A minibinder on the helical surface of YtxC

The target is the putative sporulation protein YtxC from Clostridium, or possibly one domain of it: MYKRQIIDSSNIYYMNKKNEIMDEILECIRETDEINIEGFLTFRTKSLEKKLKVIIEKVVEEYIVEKEYNEFIKLLKYFVNIQESRIDEVNIIIYKDGNYIIKDKNGIDITKELFKEFVSNNMSLEINLDDILISGLITYCPEKIVIHCVENCLNKELINTINNVFLKKVVYCNNCETCRKINKQYRE

The starting design is a minibinder of 68 residues: MRRRSDSRREERRRRDEFAQSILEFLVEQRARRRNSGSGGSSSRRRRRFAFREQIEELQALLEEFEEA

The two are predicted to dock like this:
Amino acid sequence: MYKRQIIDSSNIYYMNKKNEIMDEILECIRETDEINIEGFLTFRTKSLEKKLKVIIEKVVEEYIVEKEYNEFIKLLKYFVNIQESRIDEVNIIIYKDGNYIIKDKNGIDITKELFKEFVSNNMSLEINLDDILISGLITYCPEKIVIHCVENCLNKELINTINNVFLKKVVYCNNCETCRKINKQYRE
Amino acid sequence: MRRRSDSRREERRRRDEFAQSILEFLVEQRARRRNSGSGGSSSRRRRRFAFREQIEELQALLEEFEEA
């Protein structure tokens, strides 16, 4: 109850204060790629120093993680741009349960070929199939990626990453024969 | 013939190595996002150092791929 009630009425006040602090932190980070937390707290009153420090540290960490991810994406975009394509077209077909299969332009299922090398070498409990898909797409560097029934995807971050790396090579489909069969199956 | 075979095998090895590094990075980043904001400043400093090492490794592999 405490957290939910705070979100309702106090949410605008909390969000505005968080945004102001975030803007000041981002300006400092932009100049030096880090922040002097002690200097920032010295400028403010000490009455809420402890709570403010926790919020600042959380905001800084979130920003750094996001900046690092964007740096990684830039490297992937560059790699894809300089690499020769190994396949013309990849079709990612997403069923309503969120599972997907991968087919080439001739309709041949290539899912196992994409995943086989990574699964046998990475039998860790932490491995997500979406991460294997991303790595496989970058390795094959398709000329075109067609995502069928994207609305069925449970992991929106996967779709965003594919878009960010492959850009104009990504095309969405919702009305081909395969898409219609997927939608028809779920009517029953 | 022998040269073509060695060149293609070496290129495939570099691609596989880069793909493995990408996968390891994605796994680590997913773990970091779940744990963001936890720990103190020394824990945060260690995570940034590890990220820099992973990025430098990826950049080095990318430079080898460009040279080929």

The site is mostly helical. At its centre, target residues Phe72, Leu75, Leu76, Phe79, Phe118, Ile132, Ile134 and Ile138 present a nonpolar surface. The rim is largely acidic, with Glu61, Glu68, Glu71, Asp131 and Glu157, although Arg86 places a positive charge at one end. The binder lays two helices, joined by a loop, across this surface. All structures and binding effects described here are model predictions, and experiments might show something different. Each variant is compared with the template, the best design up to that point, which is initially the starting design.

With Leu23 to Arg and Gln29 to Ala, the predicted interaction loses strength against the template. Leu23, in the binder's first helix, rests on the target's Phe118, Asp131 and Ile132, while Gln29 only grazes target Val65 and Tyr69. The variant cannot be placed reliably on the target, so its contacts are unknown. Arginine may fit poorly against a partly nonpolar patch despite the nearby aspartate, but the two replacements cannot be judged separately.

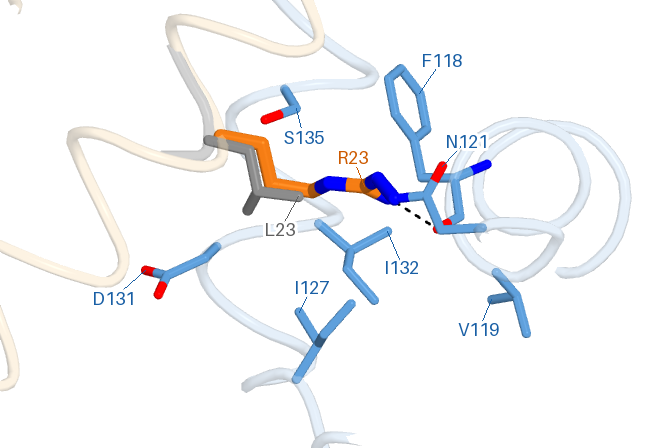
Leu23 to Arg near target Phe118, Asp131 and Ile132, with the old side chain in gray, the new one in orange and target residues in blue. Here and below, any dashes link polar atoms that lie close in one sampled model; a bond that most other predictions lack is treated as absent in the text.

Following Gln29 to Ala, Arg33 to Tyr and Glu66 to Lys, the computed affinity turns out lower. In the template, Arg33 forms a salt bridge with target Glu157, and Glu66, in the second helix, lies against target Tyr78 and hydrogen-bonds to it. Tyrosine cannot form that salt bridge, and lysine cannot accept a hydrogen bond. Either could matter, as could the alanine shared with the previous variant, but no dependable pose emerges to decide the question.

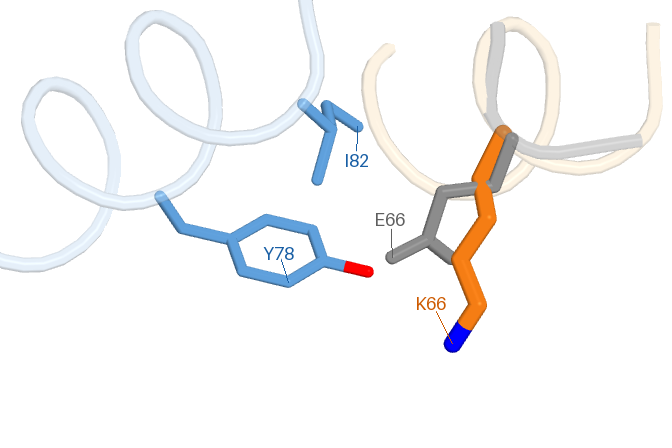
Binder Glu66 to Lys beside target Tyr78 and Ile82.

The Gly37 to Gln replacement leaves predicted affinity about where it was. Neither side chain at this loop position makes a persistent contact with the target. Elsewhere, binder Leu62 slips off target Tyr78 without evident cost. The template is retained.

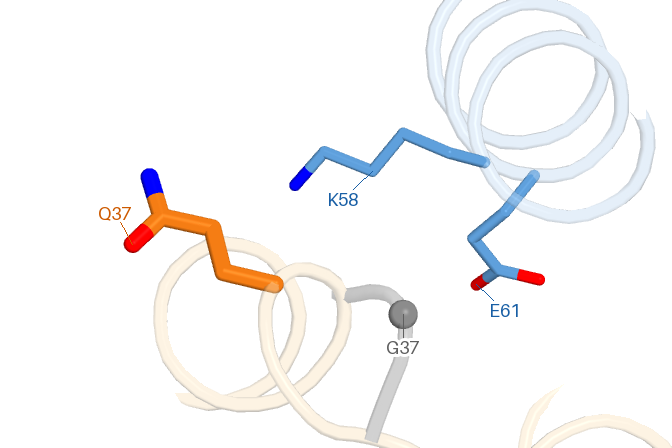
Gly37 to Gln, shown with target Lys58 and Glu61.

Relative to the template, Val27 to His makes the modelled interaction neither clearly stronger nor weaker. Valine, in the first helix, only brushes target Glu126 and Asp131. The larger histidine settles against Glu126, while binder Leu23 loses touch with target Phe118. The gain and loss may cancel, and the replacement is not kept.

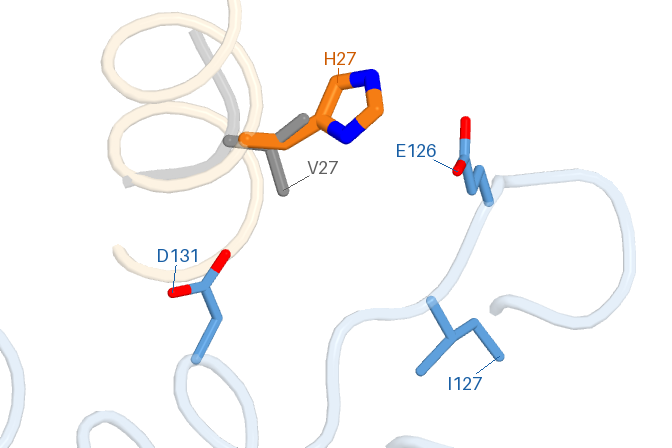
Val27 to His near target Glu126, Ile127 and Asp131.

The variant with Arg32 to Met and Phe51 to His appears in the model to have higher affinity than the template. Arg32, late in the first helix, gives up salt bridges with target Glu61 and Glu68, and methionine lies against target Val65 instead. In the second helix, His51 keeps the phenylalanine's contact with target Glu68 but not with Glu71. The binder also shifts: its Val27 meets target Ile127, Gln29 meets Tyr69, and Arg30 hydrogen-bonds to the backbone of Glu126, while some other contacts lapse, including the bridge from Arg47 to Glu61. Exposed salt bridges compete with water, so trading them for nonpolar contact may be profitable, although neither replacement is tested alone. This variant becomes the template.

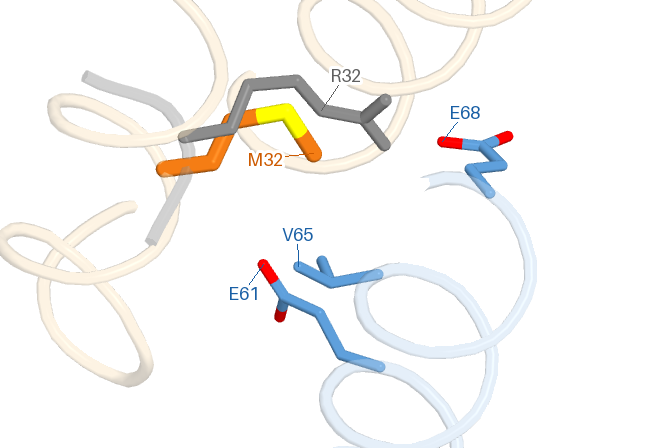
Arg32 to Met among target Glu61, Val65 and Glu68.

With Arg15 to His, Gln29 to Met and Glu66 to His, the interaction is predicted to lose a great deal of strength. In the template, Arg15 lies against target Arg86 despite their like charges, Gln29 against target Tyr69, and Glu66 is hydrogen-bonded to target Tyr78. Removing the positive charge at position 15 might seem helpful, yet the variant finds no reliable binding position. The loss cannot be assigned to any one of these sites.

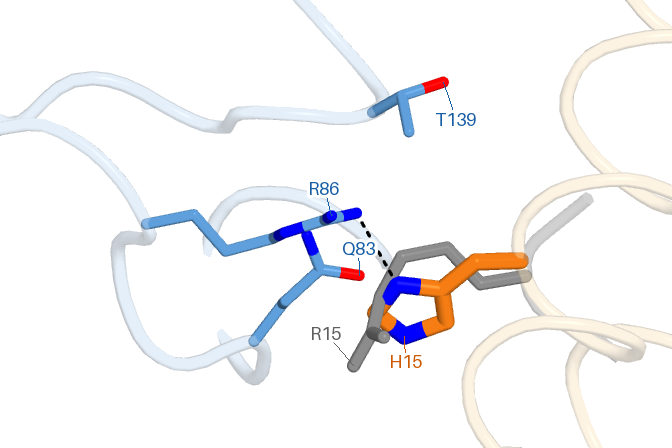
Arg15 to His near target Gln83, Arg86 and Thr139.

After Ile22 to Ala, Leu26 to Met and Ser36 to Ile, predicted affinity is higher. Ile22 reaches target Phe72, Leu76, Ser135 and Ile138, whereas alanine touches only Phe72, and binder Phe18 now takes up contact with Ile138. Met26 keeps the leucine's partners, target Phe72, Asp131 and Ile134. In the loop, Ser36 scarcely reaches target Glu62, but isoleucine lies against Lys58, Glu61 and Glu62, whose carbon stems can accommodate a nonpolar neighbour. Binder Arg15 also gains target Gln83, and Arg30 exchanges its bond to the Glu126 backbone for contact with Asn128. The benefit could come from the new loop contact, a better fit at the centre, or both. All three replacements pass into the template.

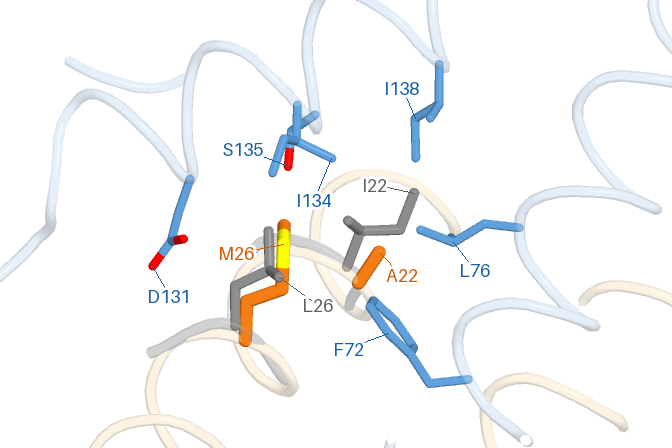
Leu26 to Met and Ile22 to Ala against target Phe72, Leu76, Asp131, Ile134, Ser135 and Ile138.

The Gln20 to Met replacement has little effect on computed affinity. Glutamine, in the first helix, hydrogen-bonds to target Asn122, while methionine rests on target Phe118. The polar and nonpolar contacts seem to be of similar worth, and the template keeps Gln20.

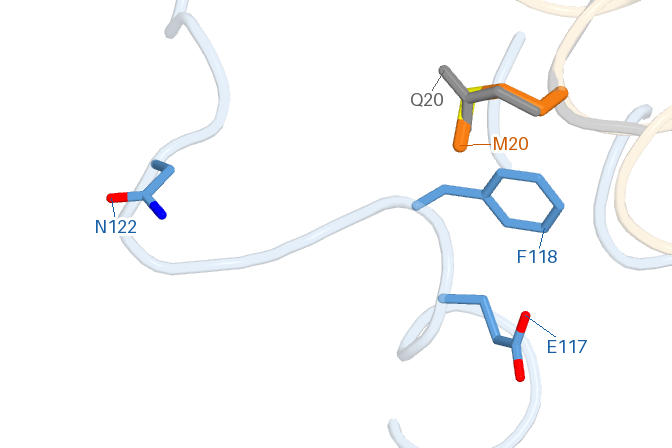
Gln20 to Met near target Glu117, Phe118 and Asn122.

Relative to the template, Ile55 to Met makes the predicted interaction stronger. Isoleucine, in the second helix, touches only target Phe72. Methionine holds that contact and extends to target Glu68 and Glu71. Elsewhere, binder His51 leaves Glu68, and binder Glu66 gains target Ile82. This single replacement suggests that a longer, unbranched side chain is better able to span the boundary between the aromatic centre and the acidic rim. Met55 is carried forward.

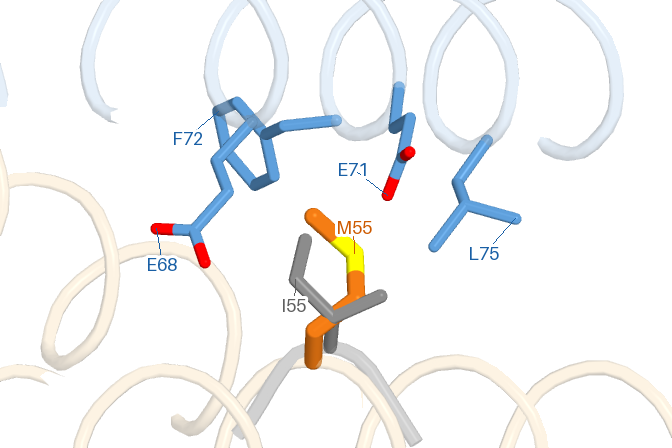
Ile55 to Met beside target Glu68, Glu71, Phe72 and Leu75.

The variant with Glu11 to Lys, Asp16 to Leu and Phe25 to Asn seems to have far lower modelled affinity than the template. All three positions are in the first helix. Glu11 has no lasting partner, Asp16 sits near the like charge of target Glu117, and Phe25 lies against target Phe72. The variant has no trustworthy pose. Loss of the aromatic pairing is a plausible cause, though this combination cannot establish it.

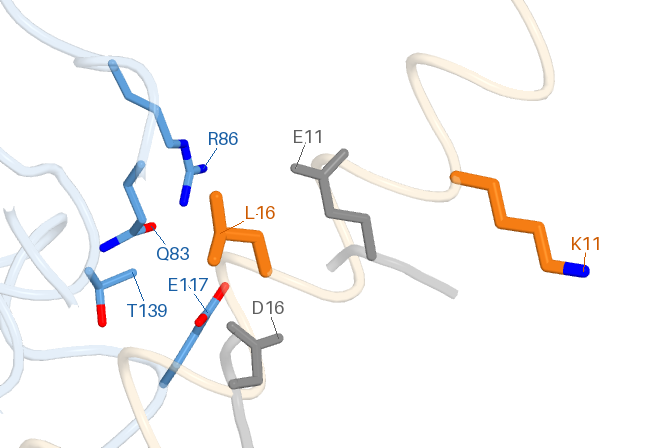
Asp16 to Leu and Glu11 to Lys, laid onto the template's pose, with target Gln83, Arg86, Glu117 and Thr139.

With Gln29 to Leu, the computed interaction loses strength. In the current template, Gln29 both lies against target Tyr69 and hydrogen-bonds to the backbone of target Val65. Leucine preserves the first contact, but its side chain cannot make the second. Binder Arg44 gains a salt bridge with target Glu61, while Arg33 loses one with the target's Glu66, and the binder's own Glu66 leaves target Ile82. The amide probably helps to fix this end of the helix, in keeping with the poorer showing of the variants carrying alanine or methionine here.

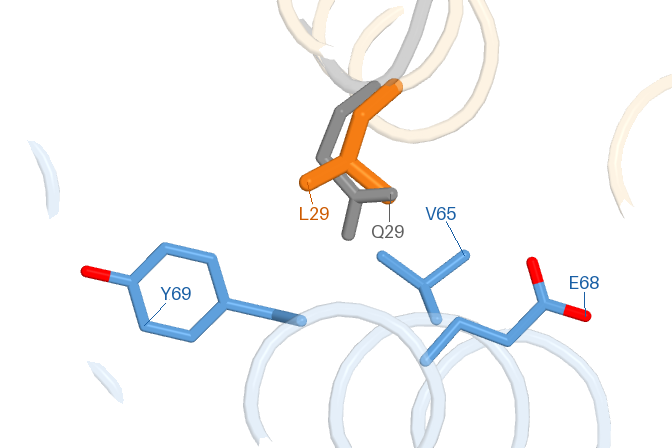
Gln29 to Leu near target Val65, Glu68 and Tyr69.

Following Phe25 to Asn alone, predicted affinity is much lower. Asparagine still reaches target Phe72, but a small polar amide is a poor substitute for an aromatic ring. The binder shifts, and its second helix loses contacts from Met55 to target Glu68, Gln59 to Leu75, and Glu66 to Ile82. Phe25 thus appears to help seat both helices, and its loss could suffice to explain the earlier variant containing Asn25.

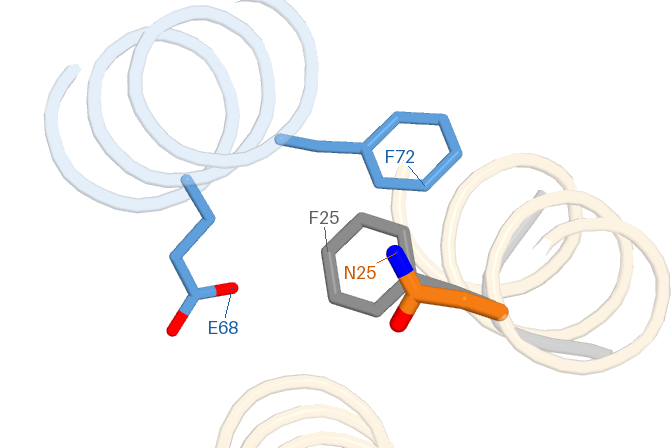
Phe25 to Asn beside target Glu68 and Phe72.

Together, Leu23 to Ser, Phe65 to Ile and Glu66 to Leu reduce the expected affinity for the target. Serine hydrogen-bonds to target Ser135 but abandons the leucine's contacts with Phe118, Asn122, Asp131 and Ile132. Ile65 keeps target Phe79 without reaching Ile82 or Gln83 as phenylalanine does. Leu66 still touches target Tyr78 and Ile82 but lacks the hydrogen bond. Binder Arg15 also leaves target Arg86 and Thr139. New polar links, from Arg15 to Gln83 and from binder Asp16 to Arg86, apparently do not repay these combined losses.

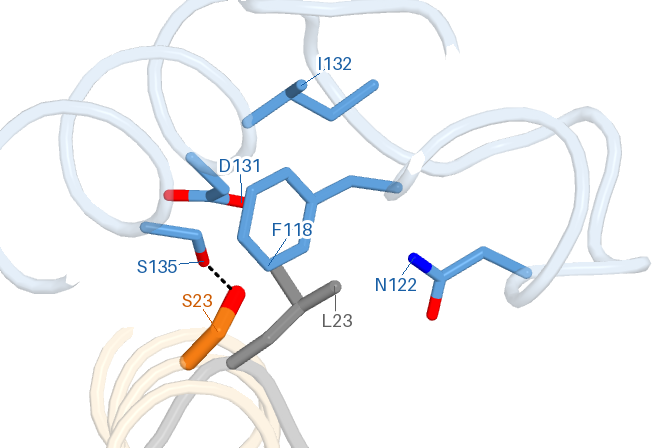
Leu23 to Ser among target Phe118, Asn122, Asp131, Ile132 and Ser135.

Relative to the template, Ser7 to Arg with Phe65 to Tyr makes the predicted interaction about equally strong. Position 7 has no stable contact with the target in either form. Tyr65 keeps an aromatic ring against target Phe79 and Ile82, giving up only Gln83, which probably explains why it is tolerated. Neither replacement is adopted.

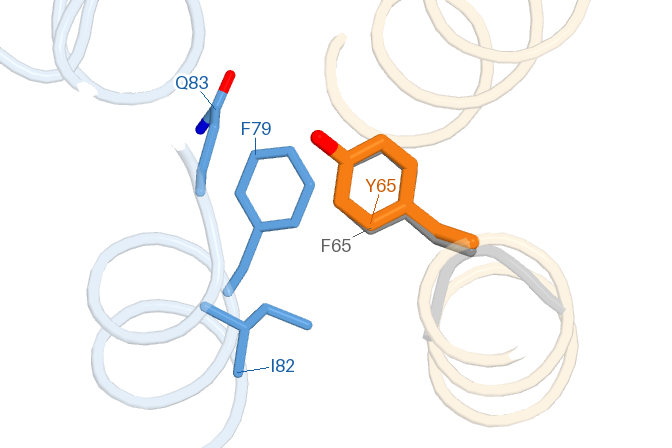
Phe65 to Tyr against target Phe79, Ile82 and Gln83.

The variant with Asp16 to Leu and Phe25 to Asn shows far lower affinity in the model. Leucine removes the charge near target Glu117, and asparagine removes the ring against target Phe72. No convincing pose is found. Since Asn25 alone is already very costly, the result shows only that Leu16 does not rescue it.

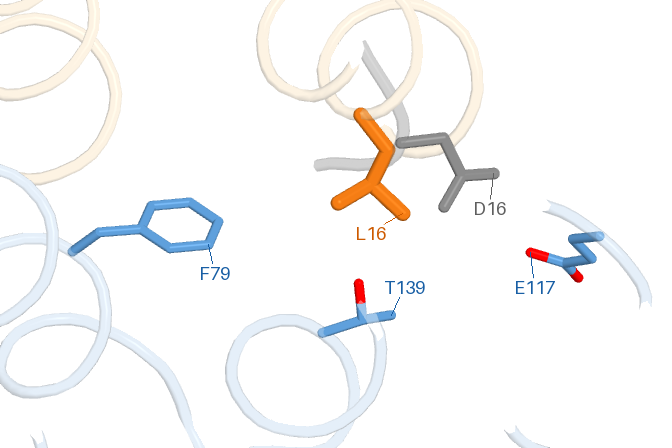
Asp16 to Leu, laid onto the template's pose, with target Phe79, Glu117 and Thr139.

With Arg15 to Gln and Met26 to Ile, the predicted interaction loses much of its strength. Arg15 stretches across target Phe79, Gln83, Arg86 and Thr139, whereas glutamine retains only Gln83, to which it hydrogen-bonds. Ile26 has the same partners as methionine, though its branched shape may fit them differently. Binder Arg12 moves up to Arg86, and Asp16 forms a salt bridge with it, while binder Leu23, Arg30 and Leu62 lose target Ile132, Asn128 and Leu75, respectively. The reach of Arg15 may outweigh its charge repulsion, as the His15 variant also allows, but the isoleucine could equally be responsible.

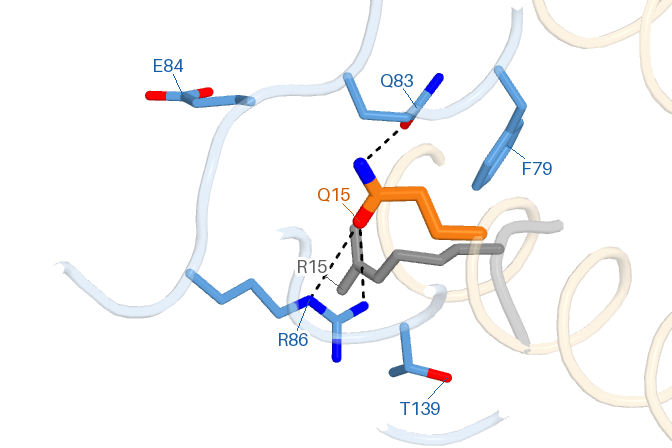
Arg15 to Gln near target Phe79, Gln83, Arg86 and Thr139.

The best design overall is the template established by Ile55 to Met, which also carries Ile22 to Ala, Leu26 to Met, Arg32 to Met, Ser36 to Ile and Phe51 to His. Its interface is modelled with confidence, and it is predicted to bind far better than the starting design.

Its sequence is: MRRRSDSRREERRRRDEFAQSALEFMVEQRAMRRNIGSGGSSSRRRRRFAHREQMEELQALLEEFEEA

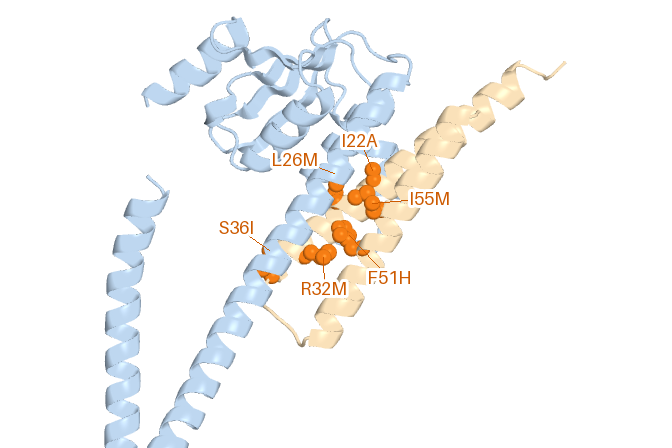
The final complex, with the target in pale blue, the binder in pale orange and the side chains that differ from the start as orange spheres.

The predictions favor a binder that surrounds target Phe72 with nonpolar side chains, as Ala22, Phe25, Met26, Met55 and Leu58 do, and covers the surface around target Phe79 with Phe18, Leu62 and an aromatic ring at position 65. Single replacements give the clearest guidance: phenylalanine over asparagine at binder position 25, flexible methionine over isoleucine at 55, and hydrogen-bonding glutamine over leucine at 29. Combined replacements more tentatively favor leucine at 23, a long arginine at 15, glutamate at 66 facing target Tyr78, and nonpolar residues at 32 and 36. Binder Arg30, Arg33, Arg44, Arg48 and Arg52 pair with the acidic rim, while positions 7, 20, 27 and 37 tolerate the replacements tried. The changes to avoid, on these predictions, are polar or charged side chains at 25 and 23, loss of the amide at 29, and giving up broad packing merely to relieve a pair of like charges.